The target was a class I SAM-dependent methyltransferase from Micrococcaceae.

Target sequence: MLTAARSRGQELGVEPVTPAVAQLITVLTANARVEAAVEVGTGVGVSSLSILRGMAPDGVLTTIEKDYDHLDAARYAFKDEKLPSRRVRTINGRSQEVLPRLADASYNLVLLDGDPNRVAKESVEALRLLVPGGLLIVNDALDSDRVPAPAVRKPSTIAARKAQRWLRDHEDVFSVTIPSATGVMLAVKKR

Starting binder: SLDDLKLLKEHIVVDEEDKETLTIQIRQTKDGKIIIVIIYKKKGKKPQIYVFNADFRAYRIKN

Backbone model:
């Protein structure tokens, strides 16, 4: 149940996707008939479960979390939901070390919800990982709504602006940013 | 116009704490293409409508 995972997240200081964003993730995952997905930033498993709820029954989520304790809580949530172990591949590691080892054009969905300082670099990797027609979802795309405030120069905000500009202007991508919560960017790799 | 797109499915998510509603519609064109319509409504603001045209034919070929 997502409620229990959210409660554990609060205790660990992890802010998962909002309920609205979680439902959006599930619906888009189901509509895209996702069979292979990558998530950066497992957290306590809320967004992971949202993806898994929408995925094909034999679909596999690869989820990457650098914080061992957060990932352990997520593994507990997956076990609590009685997910077959084959459905989710958990990797305790940094995105810059893990993502380059994943195969080109092999995933229907990539969700970025990890280190905000890395979102621009992670977006480049995400586009490589996606099949044509694949979907990139970026949570907190406006970096706690700091992106529109031009005087803000935090590294995370700079990275978020770079990611937004790069995806918006990319000839191989259709994208939109929805201002729900602190922004959700949806980007589809053209066929 | 949205009225010209066949509504296949609708999901409504209400966030009472933040006073917002997110409506997700799966719609279909006459030639069968899927259009995702996202309606974001925050209290006191006009609804914002985002149309997300994703061609999912490549996903079906992988079946």
């Amino acid at each position: 149940m997502l409620t229990a995972a959210r409660s554990r997240g609060q205790e660990l200081g992890v802010e998962p996707v909002t309920p609205a964003v979680a439902q959006l993730i599930t619906v888009l995952t189901a509509n895209a008939r996702v069979e292979a997905a990558v998530e950066v930033g497992t957290g306590v498993g809320v967004s992971s479960l949202s993806i898994l709820r929408g995925m094909a029954p034999d679909g596999v989520l690869t989820t990457i979390e650098k914080d061992y304790d957060h990932l352990d809580a997520a593994r507990y949530a997956f076990k609590d939901e009685k997910l077959p172990s084959r459905r989710v591949r958990t990797i305790n590691g940094r995105s810059q070390e893990v993502l380059p080892r994943l195969a080109d054009a092999s995933y229907n969905l990539v969700l970025l919800d990890g280190d905000p300082n890395r979102v621009a670099k992670e977006s480049v990797e995400a586009l490589r990982l996606l099949v044509p027609g694949g979907l990139l979802i970026v949570n907190d795309a406006l970096d706690s709504d700091r992106v529109p405030a031009p005087a803000v120069r935090k590294p995370s905000t700079i990275a978020a602006r770079k990611a937004q500009r790069w995806l918006r202007d990319h000839e191989d991508v259709f994208s939109v940013t929805i201002p729900s919560a602190t922004g959700v960017m949806l980007a589809v790799k053209k066929r | 116009s949205l009225d010209d797109l066949k509504l296949l499915k609708e999901h409504i998510v209400v966030d009472e704490e933040d006073k917002e509603t997110l409506t997700i519609q799966i719609r279909q064109t006459k030639d069968g293409k899927i259009i995702i319509v996202i309606i974001y409504k925050k209290k006191g603001k006009k609804p914002q409508i985002y149309v997300f045209n994703a061609d999912f034919r490549a996903y079906r070929i992988k079946n």

All structures and binding outcomes described here were predicted by computation rather than measured.

The first candidate carried I36E, and the modelled interface deteriorated. In the starting design, our initial reference, Ile36 on the binder's third strand rested against the target's Leu28. The glutamate variant could not be placed reliably, but a charge probably made a poor partner for that leucine.

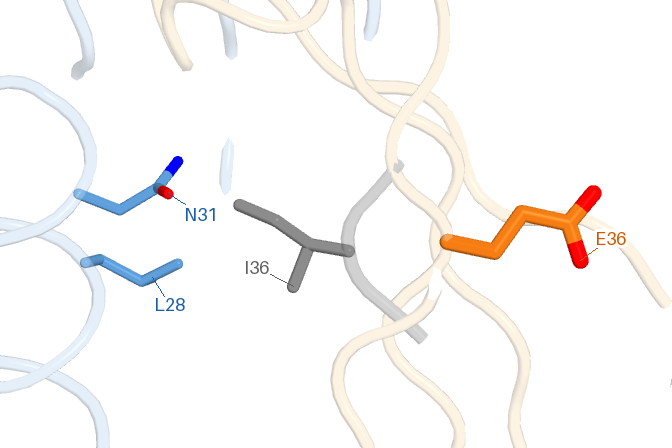
I36E laid onto the reference pose near target Leu28 and Asn31, with the old side chain gray, the new one orange and target residues blue. In every panel, a dashed line is a polar contact in that particular model; the discussion ignores those that don't recur across predictions.

With F56L, on the fifth strand, the modelled interface stayed about the same. The binder's Phe56 had lain against the target's Asn31 and Ala32. Where the leucine sat was uncertain, though the result suggested that an aromatic ring was not essential at this stage.

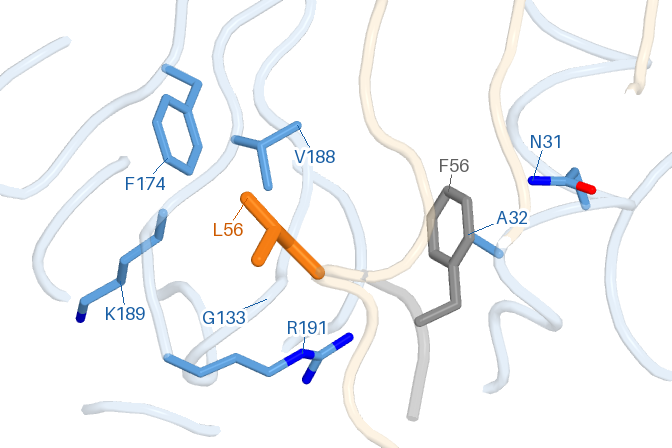
F56L on the reference pose, with target residues including Asn31, Ala32 and Phe174.

Next came Q48M, which made no appreciable difference. Gln48, on the binder's fourth strand, only grazed the target's Pro179. Methionine offered a more hydrophobic partner for the proline ring, but there was no dependable pose to show whether they met.

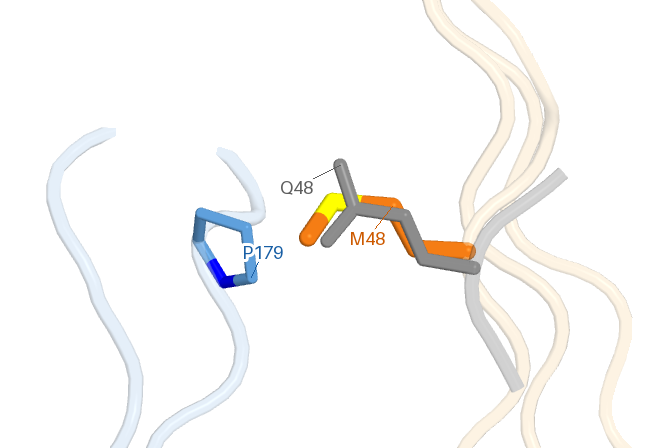
Q48M beside target Pro179.

The mutation I24R caused the modelled interface to deteriorate. Ile24, on the binder's second strand, had nestled against Leu24 and Val27 of a target helix. The variant's placement was unresolved, but a long, charged arginine was presumably ill suited to those aliphatic side chains.

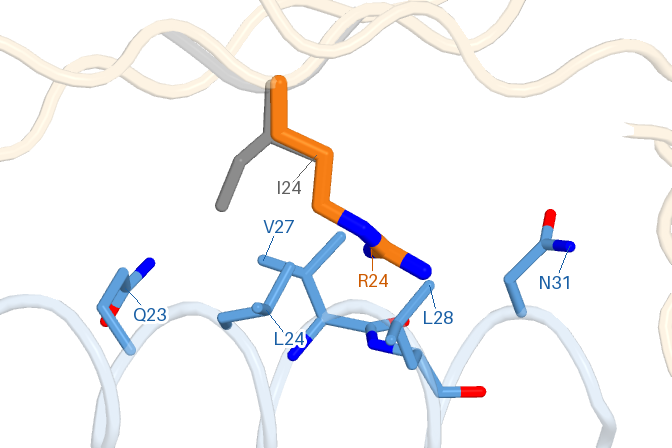
I24R on the reference pose, facing target Gln23, Leu24, Val27, Leu28 and Asn31.

D55Q left the modelled interface much as it was. Asp55, in a binder loop, had leaned on the target's Arg191, making a salt bridge and a backbone hydrogen bond with it. The neutral glutamine kept no steady contact, so that pairing apparently contributed little, as is common for salt bridges open to water.

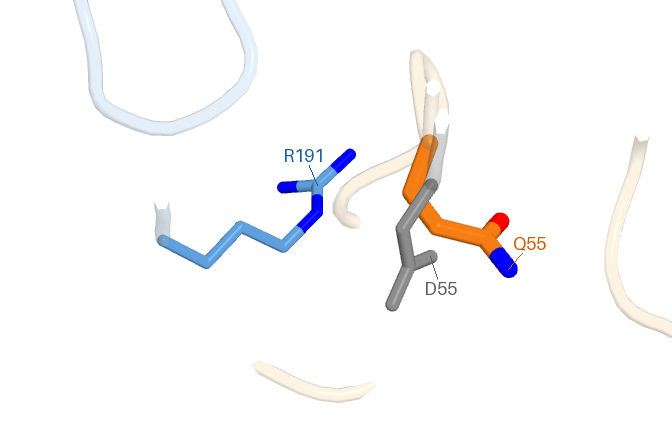
D55Q beside target Arg191.

The candidate with R60Q came out level with the reference. Arg60, on the binder's fifth strand, had no lasting contact with the target, so removing its charge had no evident interaction to disturb. The variant's own pose was uncertain.

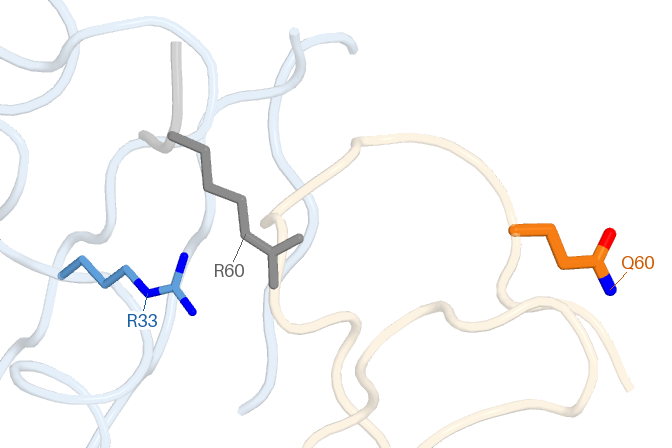
R60Q on the reference pose, near target Arg33.

When I38R was tried, the modelled interface deteriorated. From the binder's third strand, Ile38 had spanned the target's Leu24 and Ile178, where a helix and a strand lie together. No reliable pose emerged with arginine, and the likely cost was bringing a bulky charged group into that nonpolar patch.

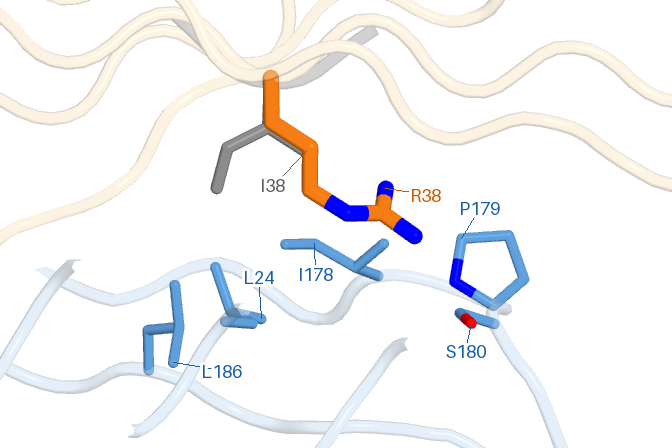
I38R on the reference pose, with target residues including Leu24, Ile178 and Leu186.

A58G had essentially no effect on the modelled interface. Neither alanine nor glycine at this position on the binder's fifth strand touched the target consistently, which may be why the methyl group was not missed.

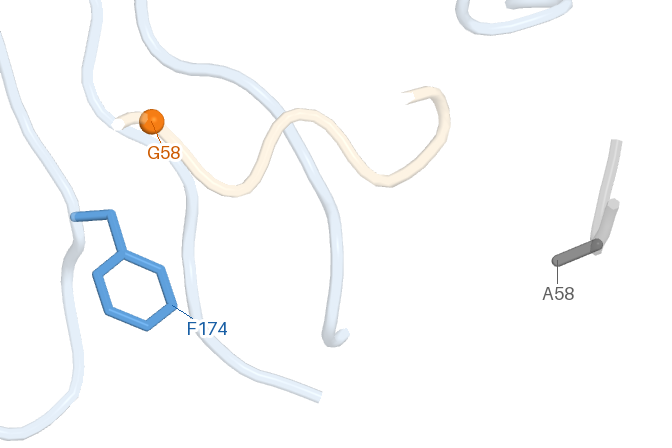
A58G near target Phe174, with the earlier binder laid onto the variant's pose.

Then came Y40G, and the modelled interface deteriorated. Tyr40, on the binder's third strand, had covered Pro179 and Ser180 in a target loop. Aromatic rings sit well against proline, and glycine offers no replacement surface. The variant could not be positioned with confidence, so lost packing and a looser strand both remained possible causes.

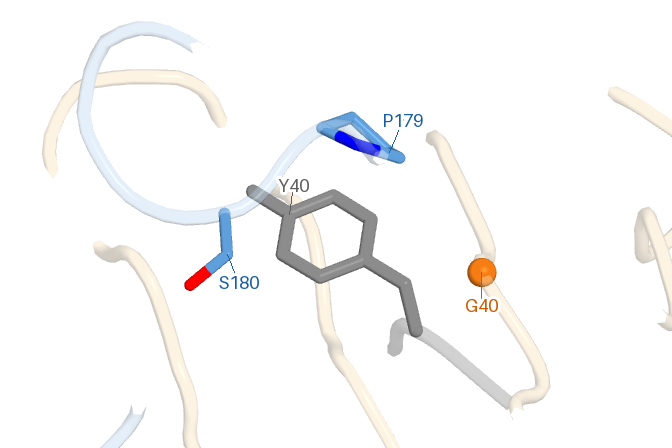
Y40G beside target Pro179 and Ser180.

With R60E the modelled interface held roughly steady. This reversed the charge of a binder residue that had no stable target contact. The glutamate's placement was unclear, but charge here seemed to matter little, and the starting design remained the reference.

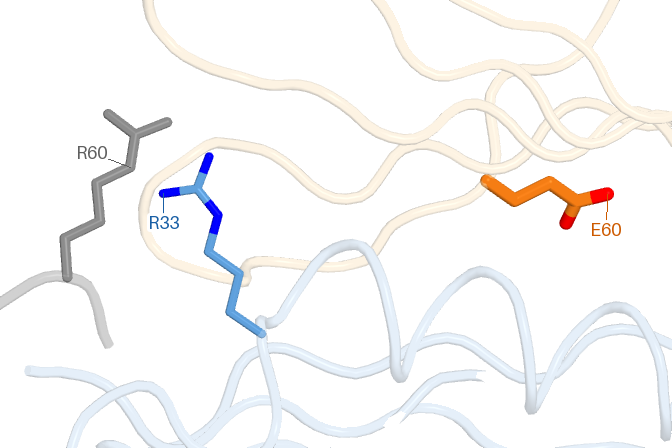
R60E on the reference pose, near target Arg33.

The next candidate carried F52I, and the modelled interface improved greatly. Phe52, on the binder's fourth strand, had reached the target's Leu135, Leu186 and Val188. Isoleucine instead met Leu28 on the target helix, and the binder shifted. Its His11 gained contact with target Gln23, its Ile26 with target Val27, and its Tyr40 with target Ile178, while its Asp55 lost the salt bridge to target Arg191.

One reading is that the large ring had held the binder in a less favorable position, and that a compact, branched side chain, well suited to a strand, let the sheet settle along the helix. This candidate became the reference.

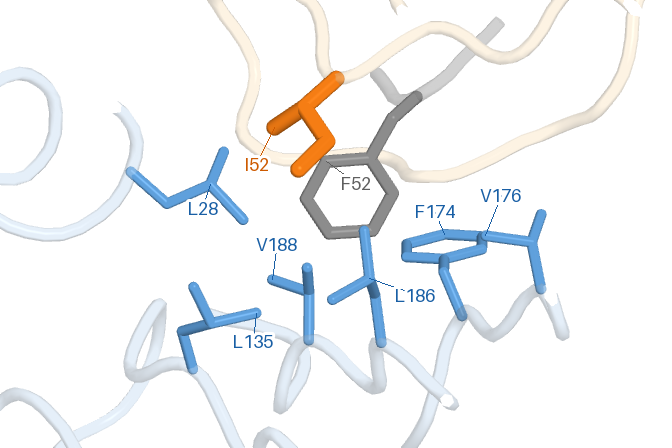
F52I among target residues including Leu28, Leu135, Leu186 and Val188.

On that background, I36L made the modelled interface deteriorate sharply. The binder's Ile36 had touched the target's Leu28 and Asn31, whereas leucine kept only Asn31. The binder's Ile52 also came off target Leu28, its His11 off target Gln23 and its Val13 off target Pro19. A new contact between binder Tyr50 and target Pro179 did not compensate. Leucine matches isoleucine in size but branches farther from the backbone, so shape appeared to matter here as well as hydrophobicity.

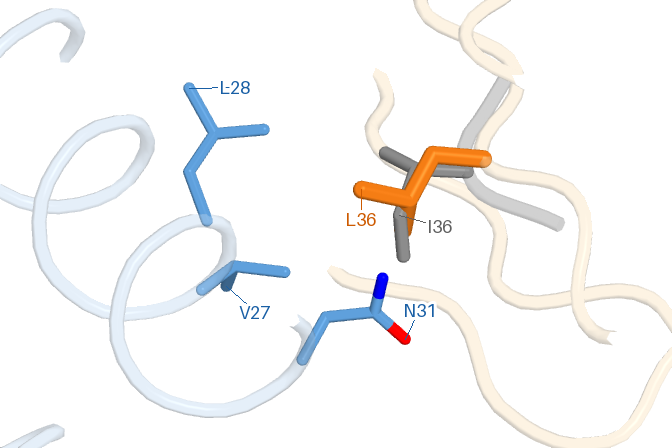
I36L beside target Val27, Leu28 and Asn31.

With R57E, the modelled interface improved. Both arginine and glutamate, on the binder's fifth strand, lay against the target's Phe174, so the local contact did not explain the gain. Elsewhere, the binder's Tyr50 acquired a hydrogen bond to the backbone of target Thr177, perhaps through a small adjustment in how the sheet sat. R57E was carried forward alongside F52I.

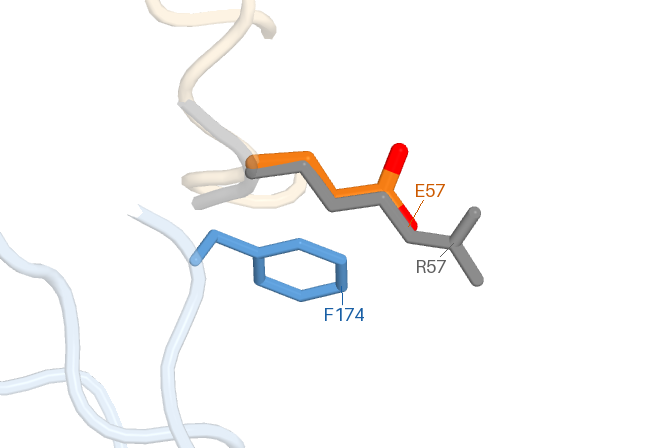
R57E beside target Phe174.

D18R followed, and it improved the modelled interface. Asp18, in a binder loop, had made no persistent contact, while arginine reached Ala181 in a target loop. Since alanine carries no charge, the benefit plausibly came from the longer side chain adding packing at the rim. The reference now carried D18R/F52I/R57E.

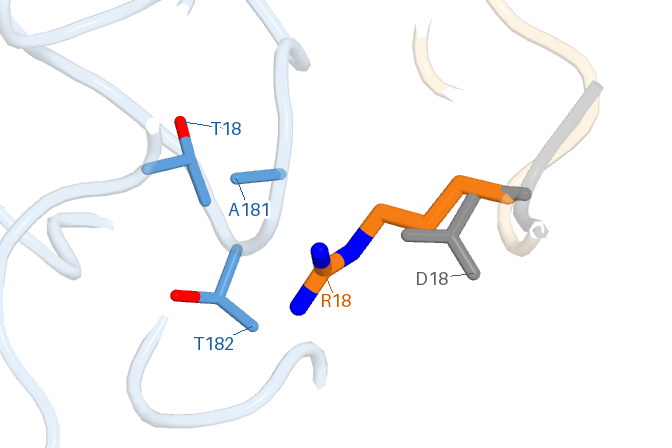
D18R near target Thr18, Ala181 and Thr182.

For the candidate with R60I, the modelled interface deteriorated severely. Old and new side chains alike only brushed the target's Val176, which offered little explanation. Farther away, the binder's Ile36 left target Leu28, its Gln48 left target Pro179, and its Tyr50 lost the bond to the backbone of target Thr177, although its His11 gained a hydrogen bond to target Gln23. Glutamine and glutamate had been tolerated at position 60, albeit in the starting design, so this site may prefer a long polar side chain to a branched hydrophobic one.

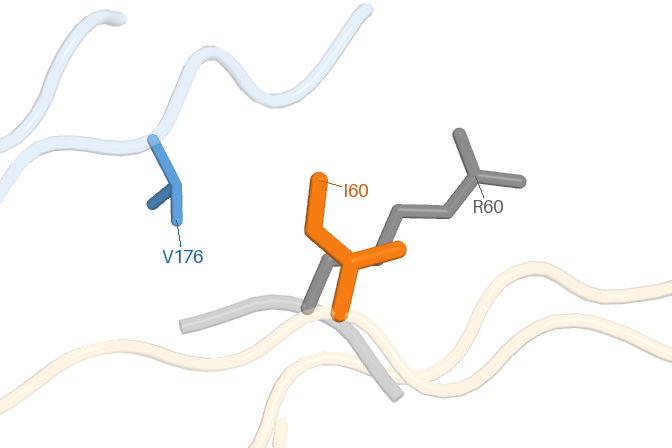
R60I near target Val176.

I12T brought no real change to the modelled interface. On the binder's first strand, neither isoleucine nor the more polar threonine engaged the target steadily, and both have the branching that suits a strand. The reference kept its isoleucine.

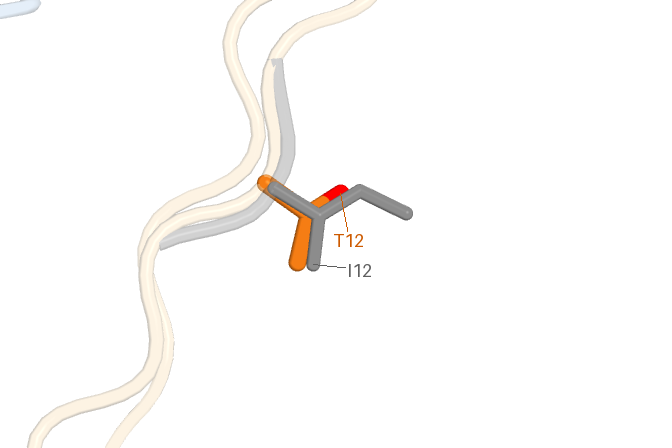
I12T, with no target residue close enough to be drawn.

With V13L, the modelled interface was about as good as before. Val13, on the binder's first strand, had touched the target's Pro19, Ala20 and Gln23. Leucine retained Ala20 and Gln23 but lost Pro19. The extra bulk seemed to offer no advantage, and the mutation was not kept.

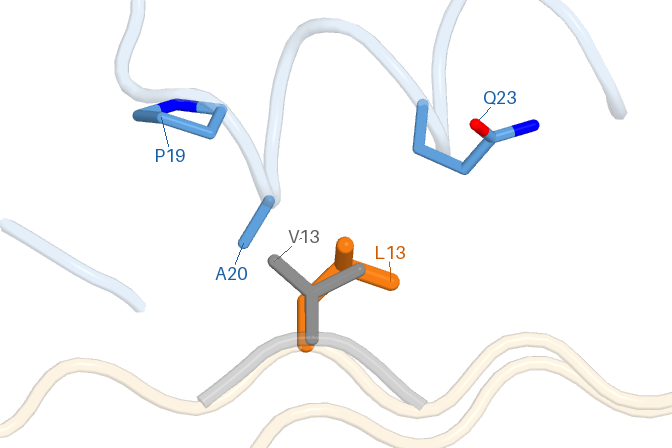
V13L beside target Pro19, Ala20 and Gln23.

The best design overall was D18R/F52I/R57E, whose interface was confidently modelled and greatly improved over that of the starting binder.

Final binder: SLDDLKLLKEHIVVDEERKETLTIQIRQTKDGKIIIVIIYKKKGKKPQIYVINADFEAYRIKN

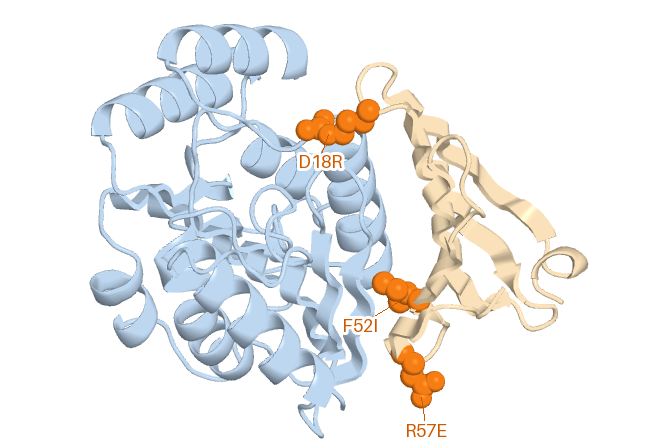
The final complex, with the target pale blue, the binder pale orange and the side chains of D18R/F52I/R57E as orange spheres.

So what did this target want from a binder? The predictions favored a sheet with a hydrophobic face laid across the target's helix, around Leu24, Val27 and Leu28, and its neighboring strand, around Val176 and Ile178. The binder's isoleucines at 24, 36, 38 and 52 formed the center, with its Val13, Leu22 and Ile26 extending the contact along the helix. Shape counted: isoleucine was strongly preferred to leucine at 36 and to phenylalanine at 52, both facing target Leu28.

Around that center, the predictions favored keeping the binder's Tyr40 over target Pro179 and Ser180, a long arginine at 18 reaching target Ala181, and glutamate at 57 beside target Phe174. The hydrogen bond from binder Tyr50 to the backbone of target Thr177 accompanied the best designs, though that tyrosine was never itself varied. The changes to avoid, by these predictions, were charged side chains at binder positions 24, 36 or 38, removal of the side chain at 40, and isoleucine in place of the polar residue at 60.